An exposed helical tyrosine, lying near the edge of a β-sheet, marks the binding site on the tyrosine-protein kinase CpsD of Streptococcus agalactiae serotype Ia. The binder is an 86-residue miniprotein. All structures here are computed, and the effect of each substitution is inferred from a model's assessment of the interface, not measured.

Target sequence: MTRLEIVDSKLRQAKKTEEYFNAIRTNIQFSGKENKILAITSVREGEGKSTTSTSLALSLAQAGFKTLLIDADTRNSVMSGTFKATGTIKGLTNYLSGNADLGDIICETNVPRLMVVPSGKVPPNPTALLQNAYFNKMIEAIKNIFDYIIIDTPPIGLVVDAAIIANACDGFILVTQAGRIKRNYVEKAKEQMEQSGSKFLGIILNKVSESVATYGDYGDYGNYGKRDRKRK

Starting binder: GRFFPEVVGEFNVKFLAIIMNTLEKRGQKEGSVVHTVAEDDGKVYVFLNALNINPKILSEIRQLLKDYLKEQGFTNVEFRVSLEHR

The two are predicted to dock like this:
């Protein structure tokens, strides 16, 4: 079984917010013991989705639950920067394309009770791979092995992939950042995710910003896609 | 308990609007807030988990959410609030 090491800087970051995520974990558990397979999505990139997914999975593992963290953001994996690997890594896209067995993509970590499925290489057909029967077969196989499964999805505001993933999940959590996303886009994201049949568990609002009025209106769907400045 | 998924989803979005407006109005510059909503046996539970948020602002948020729920006909409500600072 391949080993992925969560880098020290990410572990230190998670430690600083540990009690905050412990409270979130407890609330999810209170919402129902059946809420075991959880999709984490956002409207746009850069809203803290991958950090949230990792921190929640860490909280669950540290609480003694056997936890699987799946990097399903196959188009633009931010989570890949969390791990240090030795050798060649097979991930979700390798399994979904028939080029790896399930046992090859579930990686141990340096955190007890936490395992990870990395995203793999960016495929030419990301959405079609997620609709593949292999995805549903994977979920059916792992749901009885792990106490919790946290799936980091692509942003629902950019592609439908998150809604497809959520169809196999018990519930979803929306991560958003103050001052970047207008409320009507959050409502559209909710509608898209709920149409998948997944239960809307809650919203994580990150980094409160004073400057919403200064940046103008983010209400136009096309405008919220502005990504900038590789230097920053 | 009896659970109203579409009603809970509407609360999640409306609560976000109330929280964002309050944080902006009060000049809260940093921090994070999570809200989740659950229902059990006719009682509504509202969880508020905050990181680096002014306690008075969080208390105002709680009251505004409670007032909103009362306006929607929900008076059997419990708030569970946590606040962490780094």
């Amino acid at each position: 079984m391949t080993r992925l090491e969560i880098v020290d800087s990410k572990l230190r970051q998670a430690k600083k917010t540990e009690e905050y995520f412990n409270a979130i974990r407890t609330n999810i558990q209170f919402s129902g013991k059946e809420n075991k397979i959880l999709a984490i999505t956002s409207v746009r990139e850069g809203e803290g989705k991958s950090t949230t997914s990792t921190s929640l999975a860490l909280s669950l593992a540290q609480a003694g639950f056997k936890t699987l963290l799946i990097d399903a953001d196959t188009r633009n994996s931010v989570m890949s920067g969390t791990f240090k690997a030795t050798g060649t890594i097979k991930g979700l896209t390798n399994y979904l394309s028939g080029n790896a067995d399930l046992g090859d993509i579930i990686c141990e970590t340096n955190v007890p009770r936490l395992m990870v499925v990395p995203s793999g290489k960016v495929p030419p057909n990301p959405t079609a791979l997620l609709q593949n029967a292999y995805f549903n077969k994977m979920i059916e196989a792992i749901k009885n092995i792990f106490d919790y499964i946290i799936i980091d999805t692509p942003p629902i505001g950019l592609v439908v992939d998150a809604a497809i993933i959520a169809n196999a999940c018990d519930g979803f959590i929306l991560v958003t950042q103050a001052g970047r996303i207008k409320r009507n886009y959050v409502e559209k994201a909710k509608e898209q995710m709920e149409q998948s049949g997944s239960k809307f568990l809650g919203i994580i609002l990150n980094k409160v910003s004073e400057s919403v009025a200064t940046y103008g209106d983010y209400g136009d769907y096309g405008n919220y896609g502005k990504r900038d400045r590789k230097r920053k | 308990g009896r659970f109203f998924p579409e009603v809970v989803g509407e609360f999640n979005v409306k609560f976000l609007a109330i929280i964002m407006n309050t944080l902006e109005k009060r000049g809260q510059k940093e921090g994070s807030v999570v809200h989740t909503v659950a229902e059990d046996d006719g009682k509504v539970y509202v969880f508020l988990n905050a990181l680096n948020i002014n306690p008075k602002i969080l208390s105002e948020i709680r009251q505004l959410l409670k007032d909103y729920l009362k306006e929607q006909g929900f008076t059997n409500v419990e708030f569970r609030v946590s606040l962490e600072h780094r």

The binder's first strand pairs with target I203 and L205, and its sheet covers the target helix bearing that tyrosine, Y20, along with N27 and F30. Its first helix lies against target R183, V186 and F200. Each trial modifies the reference, the best design so far, which is initially the starting binder.

In trial 1, V13K, G31M and I53W make the modelled interface deteriorate sharply. In the reference, binder V13 rests on target E187 and K190, G31 forms backbone hydrogen bonds with target K207 and V208, and I53 grazes the latter. The variant cannot be placed reliably, leaving the cause unresolved.

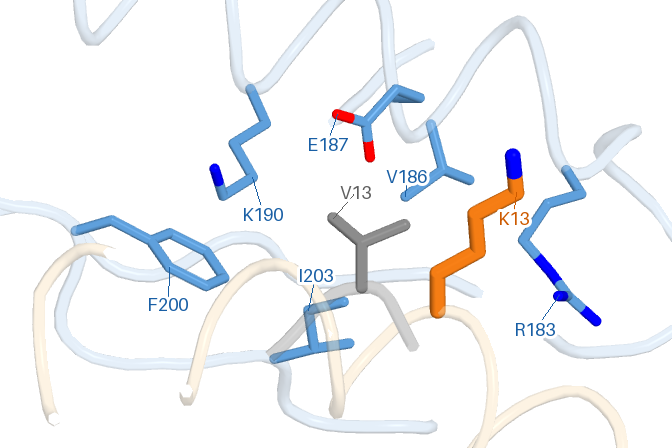
V13K near target E187 and K190, with the old side chain gray, the new one orange and target residues blue. Each close-up shows one of several predicted models, with close polar atoms joined by dashes; the discussion ignores those that don't recur across predictions.

Trial 2, N49M, is strongly disfavored by the calculation. The asparagine, on the second strand, touches target Y20 and A23 and hydrogen-bonds to N27. Methionine is longer and lacks the amide, but without a dependable pose the contacts cannot explain the loss.

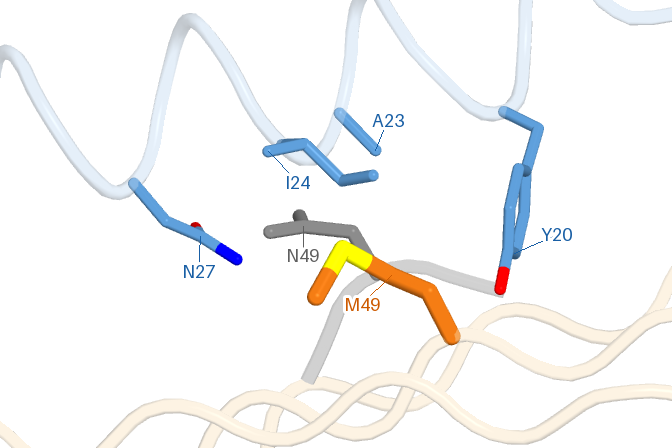
N49M among target Y20, A23, I24 and N27.

Trial 3 combines N12T, L23Q and L51M and is predicted to diminish binding greatly. Binder N12 originally hydrogen-bonds to the target F200 backbone, while the two leucines meet target V208 and Y20, respectively. The new arrangement is too uncertain to apportion blame.

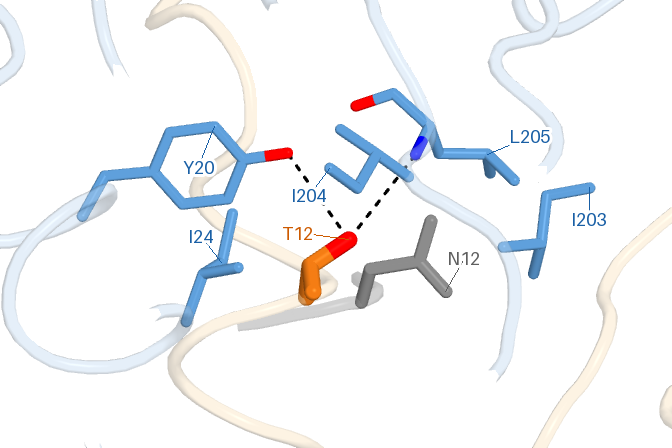
N12T, with the old binder laid onto the new pose, near target Y20, I24 and I204.

With G9M, A17W and S82Y, trial 4 is far less likely to bind, by the model. The small original residues face target F200, R183 and A23, respectively. Added bulk may crowd the interface, though no trustworthy pose emerges to show this.

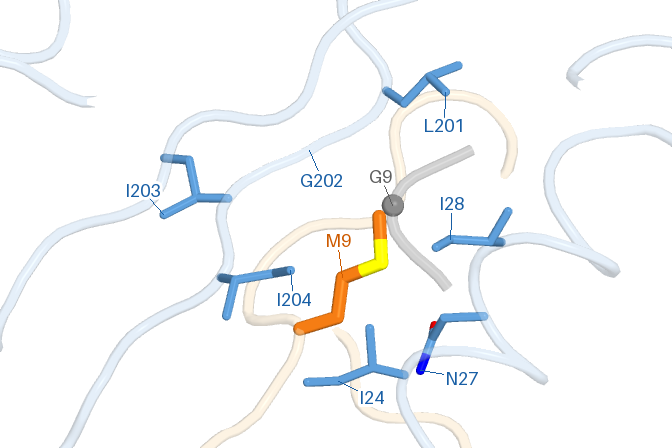
G9M, with the old binder laid onto the new pose, near target I24, N27 and L201.

Trial 5 introduces I19F, Q28W and F47T, and the modelled interface deteriorates. Binder position 19 still only brushes target L205, and loop position 28 shifts from target V208 to L205, N206 and K207. Binder T47 hydrogen-bonds to target N27 but gives up the aromatic contact with F30, one plausible cost.

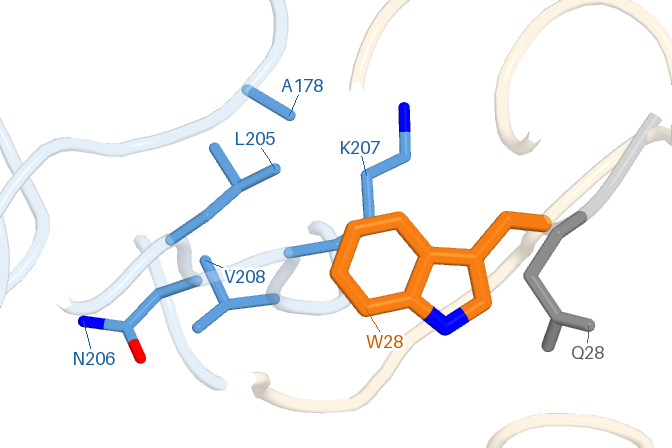
Q28W beside target L205, N206, K207 and V208.

In trial 6, V34A is predicted to boost binding greatly. This first-strand position keeps target I24 and I204 but releases Y20, while binder N49, L51 and E84 gain contacts with target I24, T17 and Y20, respectively. The smaller side chain probably lets the sheet settle closer to the target helix. V34A enters the reference.

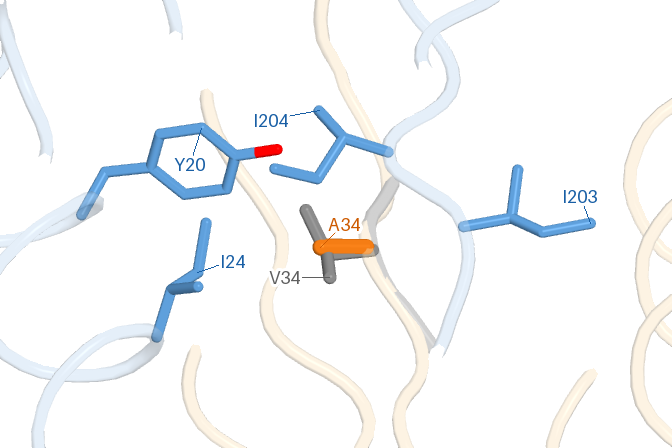
V34A among target Y20, I24, I203 and I204.

Trial 7, with M20E, S32D and V33L, leaves predicted binding essentially unchanged. Binder E20 hydrogen-bonds to the target G179 backbone, and D32 trades a bond to target N206 for one to the K207 backbone. Binder L33 retains the pairing with target L205, which uses only main-chain atoms. None is retained.

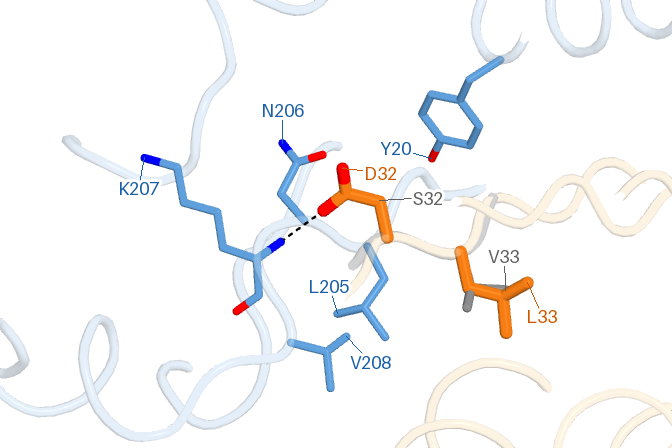
S32D and V33L near target Y20, L205, N206 and K207.

The substitutions of trial 8, A17F, D40K and E84F, are favored by the calculation. Where alanine scarcely reached target R183, binder F17 covers target K182, R183 and V186. Binder K40 newly engages target F30 through packing and a hydrogen bond to its backbone. Binder F84 adds target A23 to E19 and Y20 and removes an acid beside E19. Any of these may contribute, and all three are carried forward.

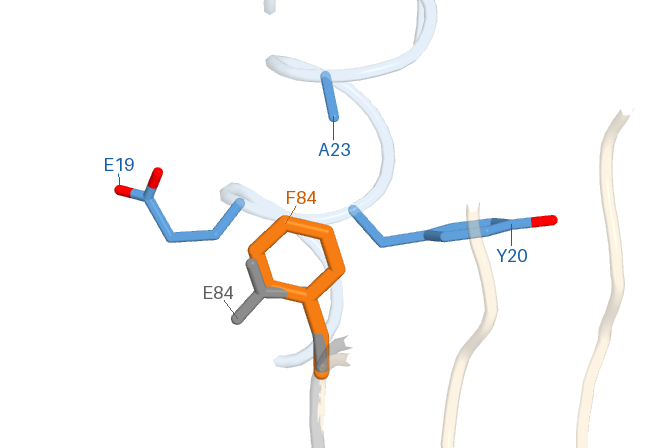
E84F against target E19, Y20 and A23.

In trial 9, N12R, H35Y and R86Q are predicted to diminish binding. Binder R12 adds a hydrogen bond to the target L201 backbone but leaves I203. Binder Y35 still pairs with target I203, and Q86 still meets target K16. These modest differences do not clearly explain the decline.

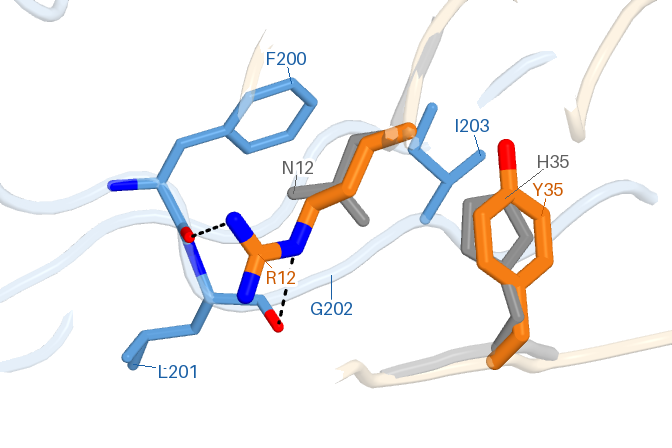
N12R and H35Y along target F200 through I203.

Trial 10 makes V13K, V37F and L51I and is disfavored by the calculation. Binder K13 keeps target E187 but loses V186 and K190, and neighboring N12 loses its hydrogen bond to target F200. Binder F37 gains backbone pairing with target L201, while I51 preserves leucine's contacts. A disturbed first helix may outweigh the added pairing.

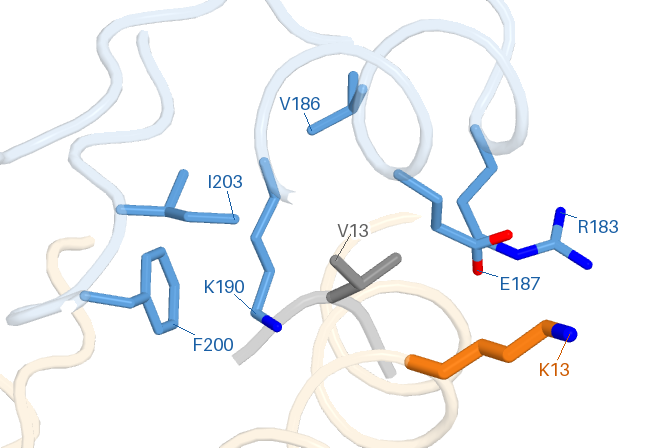
V13K near target V186, E187 and K190.

N12L, F17E and V33L, in trial 11, leave the modelled interface about as good as before. Binder L12 packs against target F200 without asparagine's hydrogen bond, E17 exchanges broad packing for a salt bridge to target R183, and L33 pairs as valine does. Gains and losses may cancel, and the reference stands.

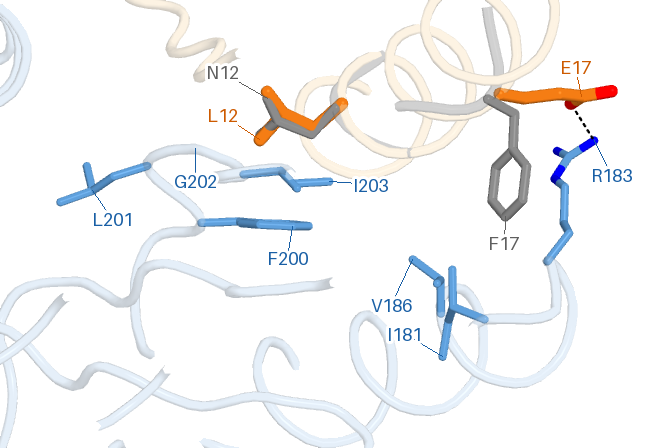
N12L and F17E near target R183, V186, F200 and I203.

Trial 12 brings N21D, T36F and V37I, and the modelled interface improves slightly. Threonine made only glancing contacts, whereas binder F36 fills a largely hydrophobic pocket formed by target I24, N27, I28, I173, L201, G202 and I204. Binder D21 gains a salt bridge to target R183, and I37 extends the strand pairing to target L201. Their contributions are not separated, and all three join the reference.

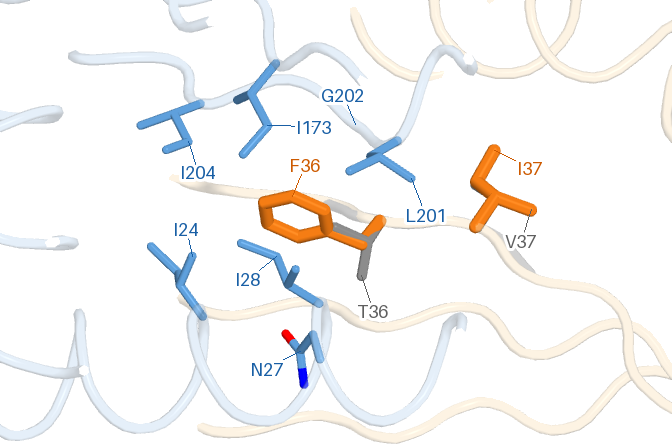
T36F and V37I among target I24, I28, I173, L201 and I204.

Trial 13, N12Y, is neutral in the calculation. The tyrosine spreads along target F200 through I203 and moves the hydrogen bond from the F200 backbone to that of L201. Loss of the binder's D21 salt bridge and I37 pairing may offset this, and asparagine stays.

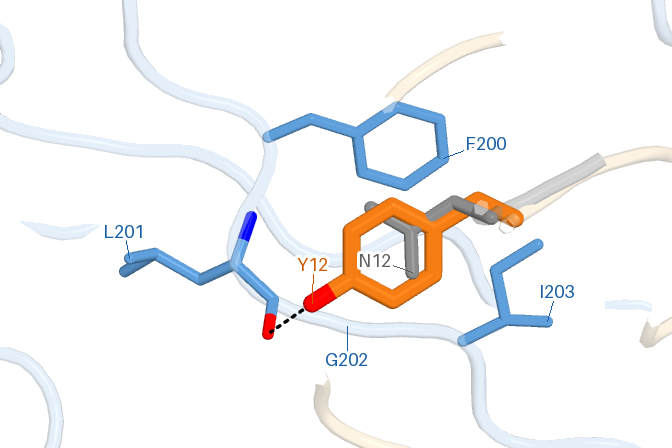
N12Y along target F200 through I203.

F17E alone, in trial 14, makes little difference to predicted binding and is not kept. Packing against target R183 and V186 gives way to a salt bridge with R183, while binder D21 loses its own. The two acids may compete for one arginine.

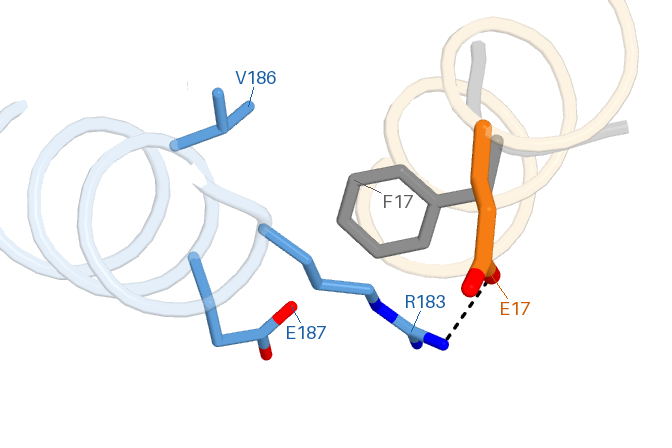
F17E near target R183, V186 and E187.

Trial 15, carrying F17D, H35V and A38Y, is less likely to bind, by the model. Binder D17 bridges to target R183 but leaves V186, and V35 remains paired with target I203. Binder Y38 reaches beyond target S31 to N27 and L201. Meanwhile binder N12 and V13 shed contacts, suggesting that the first helix sits less well.

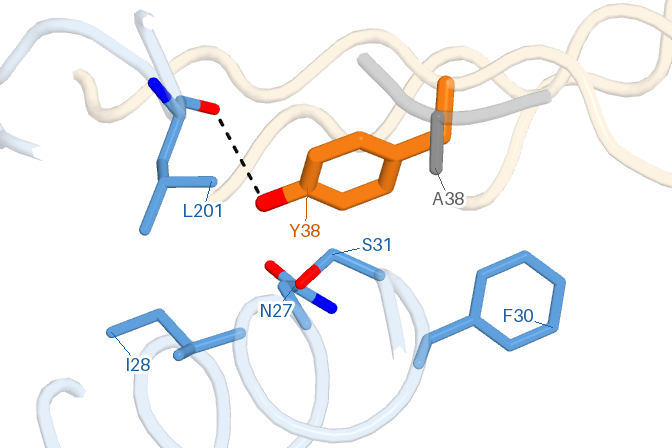
A38Y near target N27, F30, S31 and L201.

In trial 16, N49Y is neither favored nor disfavored by the calculation, and is not adopted. The ring forfeits the hydrogen bond to target N27 but lies against Y20, A23, I24 and N27. That bond thus appears dispensable here, so its loss alone may not explain N49M in the earlier background.

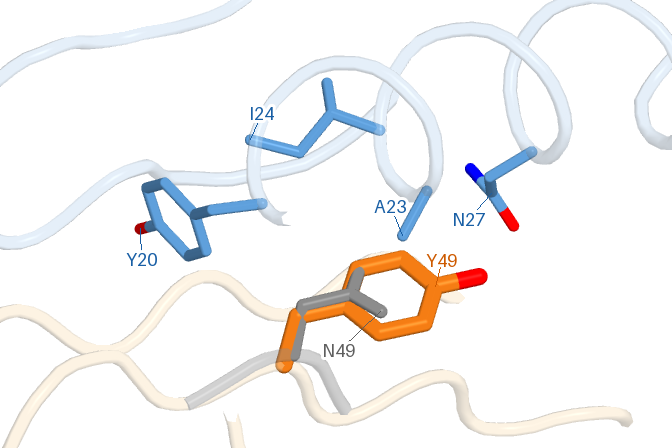
N49Y among target Y20, A23, I24 and N27.

Trial 17 combines N12Y, F36L and F84K, with no appreciable change in predicted binding. Binder Y12 hydrogen-bonds to the backbone of target L201 and G202. Binder L36 keeps only target N27, I28 and L201, and K84 loses target A23. A partly filled pocket seems tolerable in this combination, and the reference is unchanged.

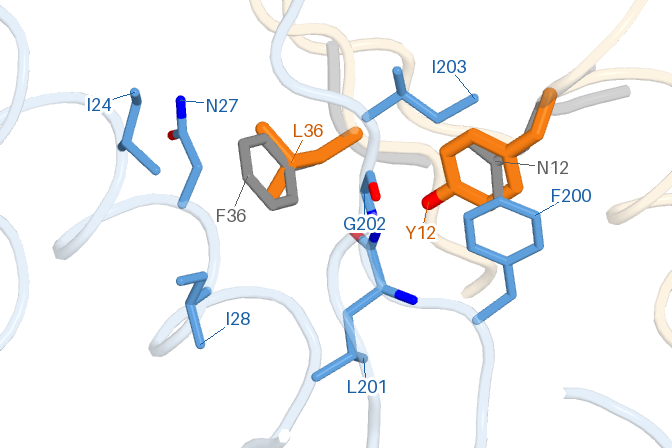
F36L and N12Y near target N27, I28, F200 and L201.

With F17D, I37M and F47V in trial 18, the modelled interface deteriorates. Binder D17 takes over the salt bridge to target R183, M37 loses backbone pairing with target L201, and V47 no longer reaches target F30. As in trial 5, removing the ring at binder position 47 is a plausible but unisolated cause.

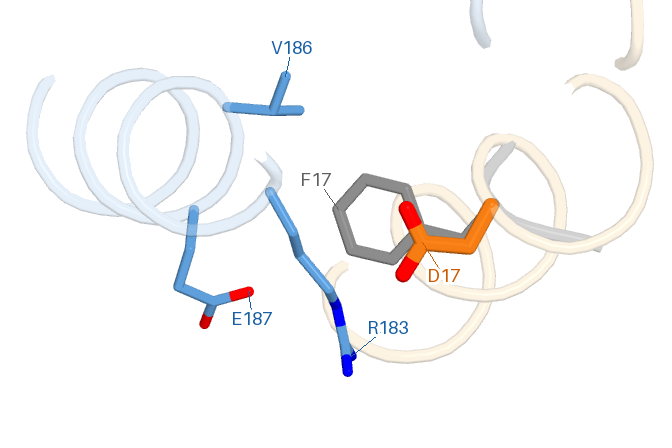
F17D near target R183, V186 and E187.

Trial 19, V13I, is about as likely to bind as the reference, by the model. The larger side chain keeps target E187 and K190 and exchanges V186 for F200, apparently an even trade. Valine is retained.

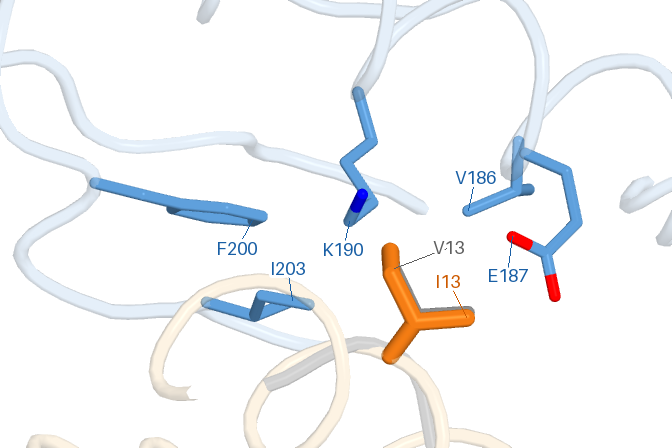
V13I near target V186, E187, K190 and F200.

The best design overall is that of trial 12, which carries A17F, N21D, V34A, T36F, V37I, D40K and E84F. Its modelled interface is confidently placed and greatly improved over that of the starting binder.

Final binder: GRFFPEVVGEFNVKFLFIIMDTLEKRGQKEGSVAHFIAEKDGKVYVFLNALNINPKILSEIRQLLKDYLKEQGFTNVEFRVSLFHR

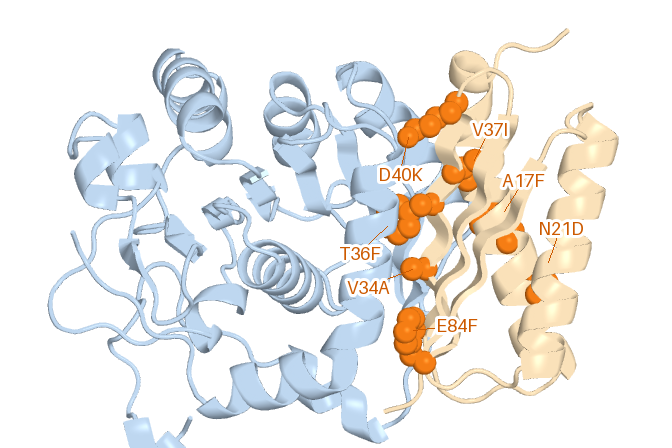
The final complex, with the target pale blue, the binder pale orange and side chains that differ from the start as orange spheres.

The predictions favor a binder that extends the target's sheet, pairing the backbone of binder positions 33, 35 and 37 with target L205, I203 and L201. The clearest preference is for a small side chain at position 34, where alanine alone gives a large predicted gain over valine. A hydrophobic residue at 36 suits the pocket by target I28 and L201, although its benefit is not isolated. Against the target helix, the favored design places aromatics at 45 and 47 and lysine at 40 around target F30, with leucine at 51 and phenylalanine at 84 on target Y20. Either asparagine or tyrosine serves at 49.

On the binder's first helix, the predictions favor aliphatic residues at 13 and 16 near target V186. They accept phenylalanine or glutamate at 17 beside target R183, and asparagine or tyrosine at 12, but a second acid near that arginine brings no computed gain. Methionine at 49 is strongly disfavored in the starting background. Lysine at 13, aspartate at 17, replacement of H35 and smaller residues at 47 also merit caution, as each recurs in disfavored variants, though always alongside other substitutions.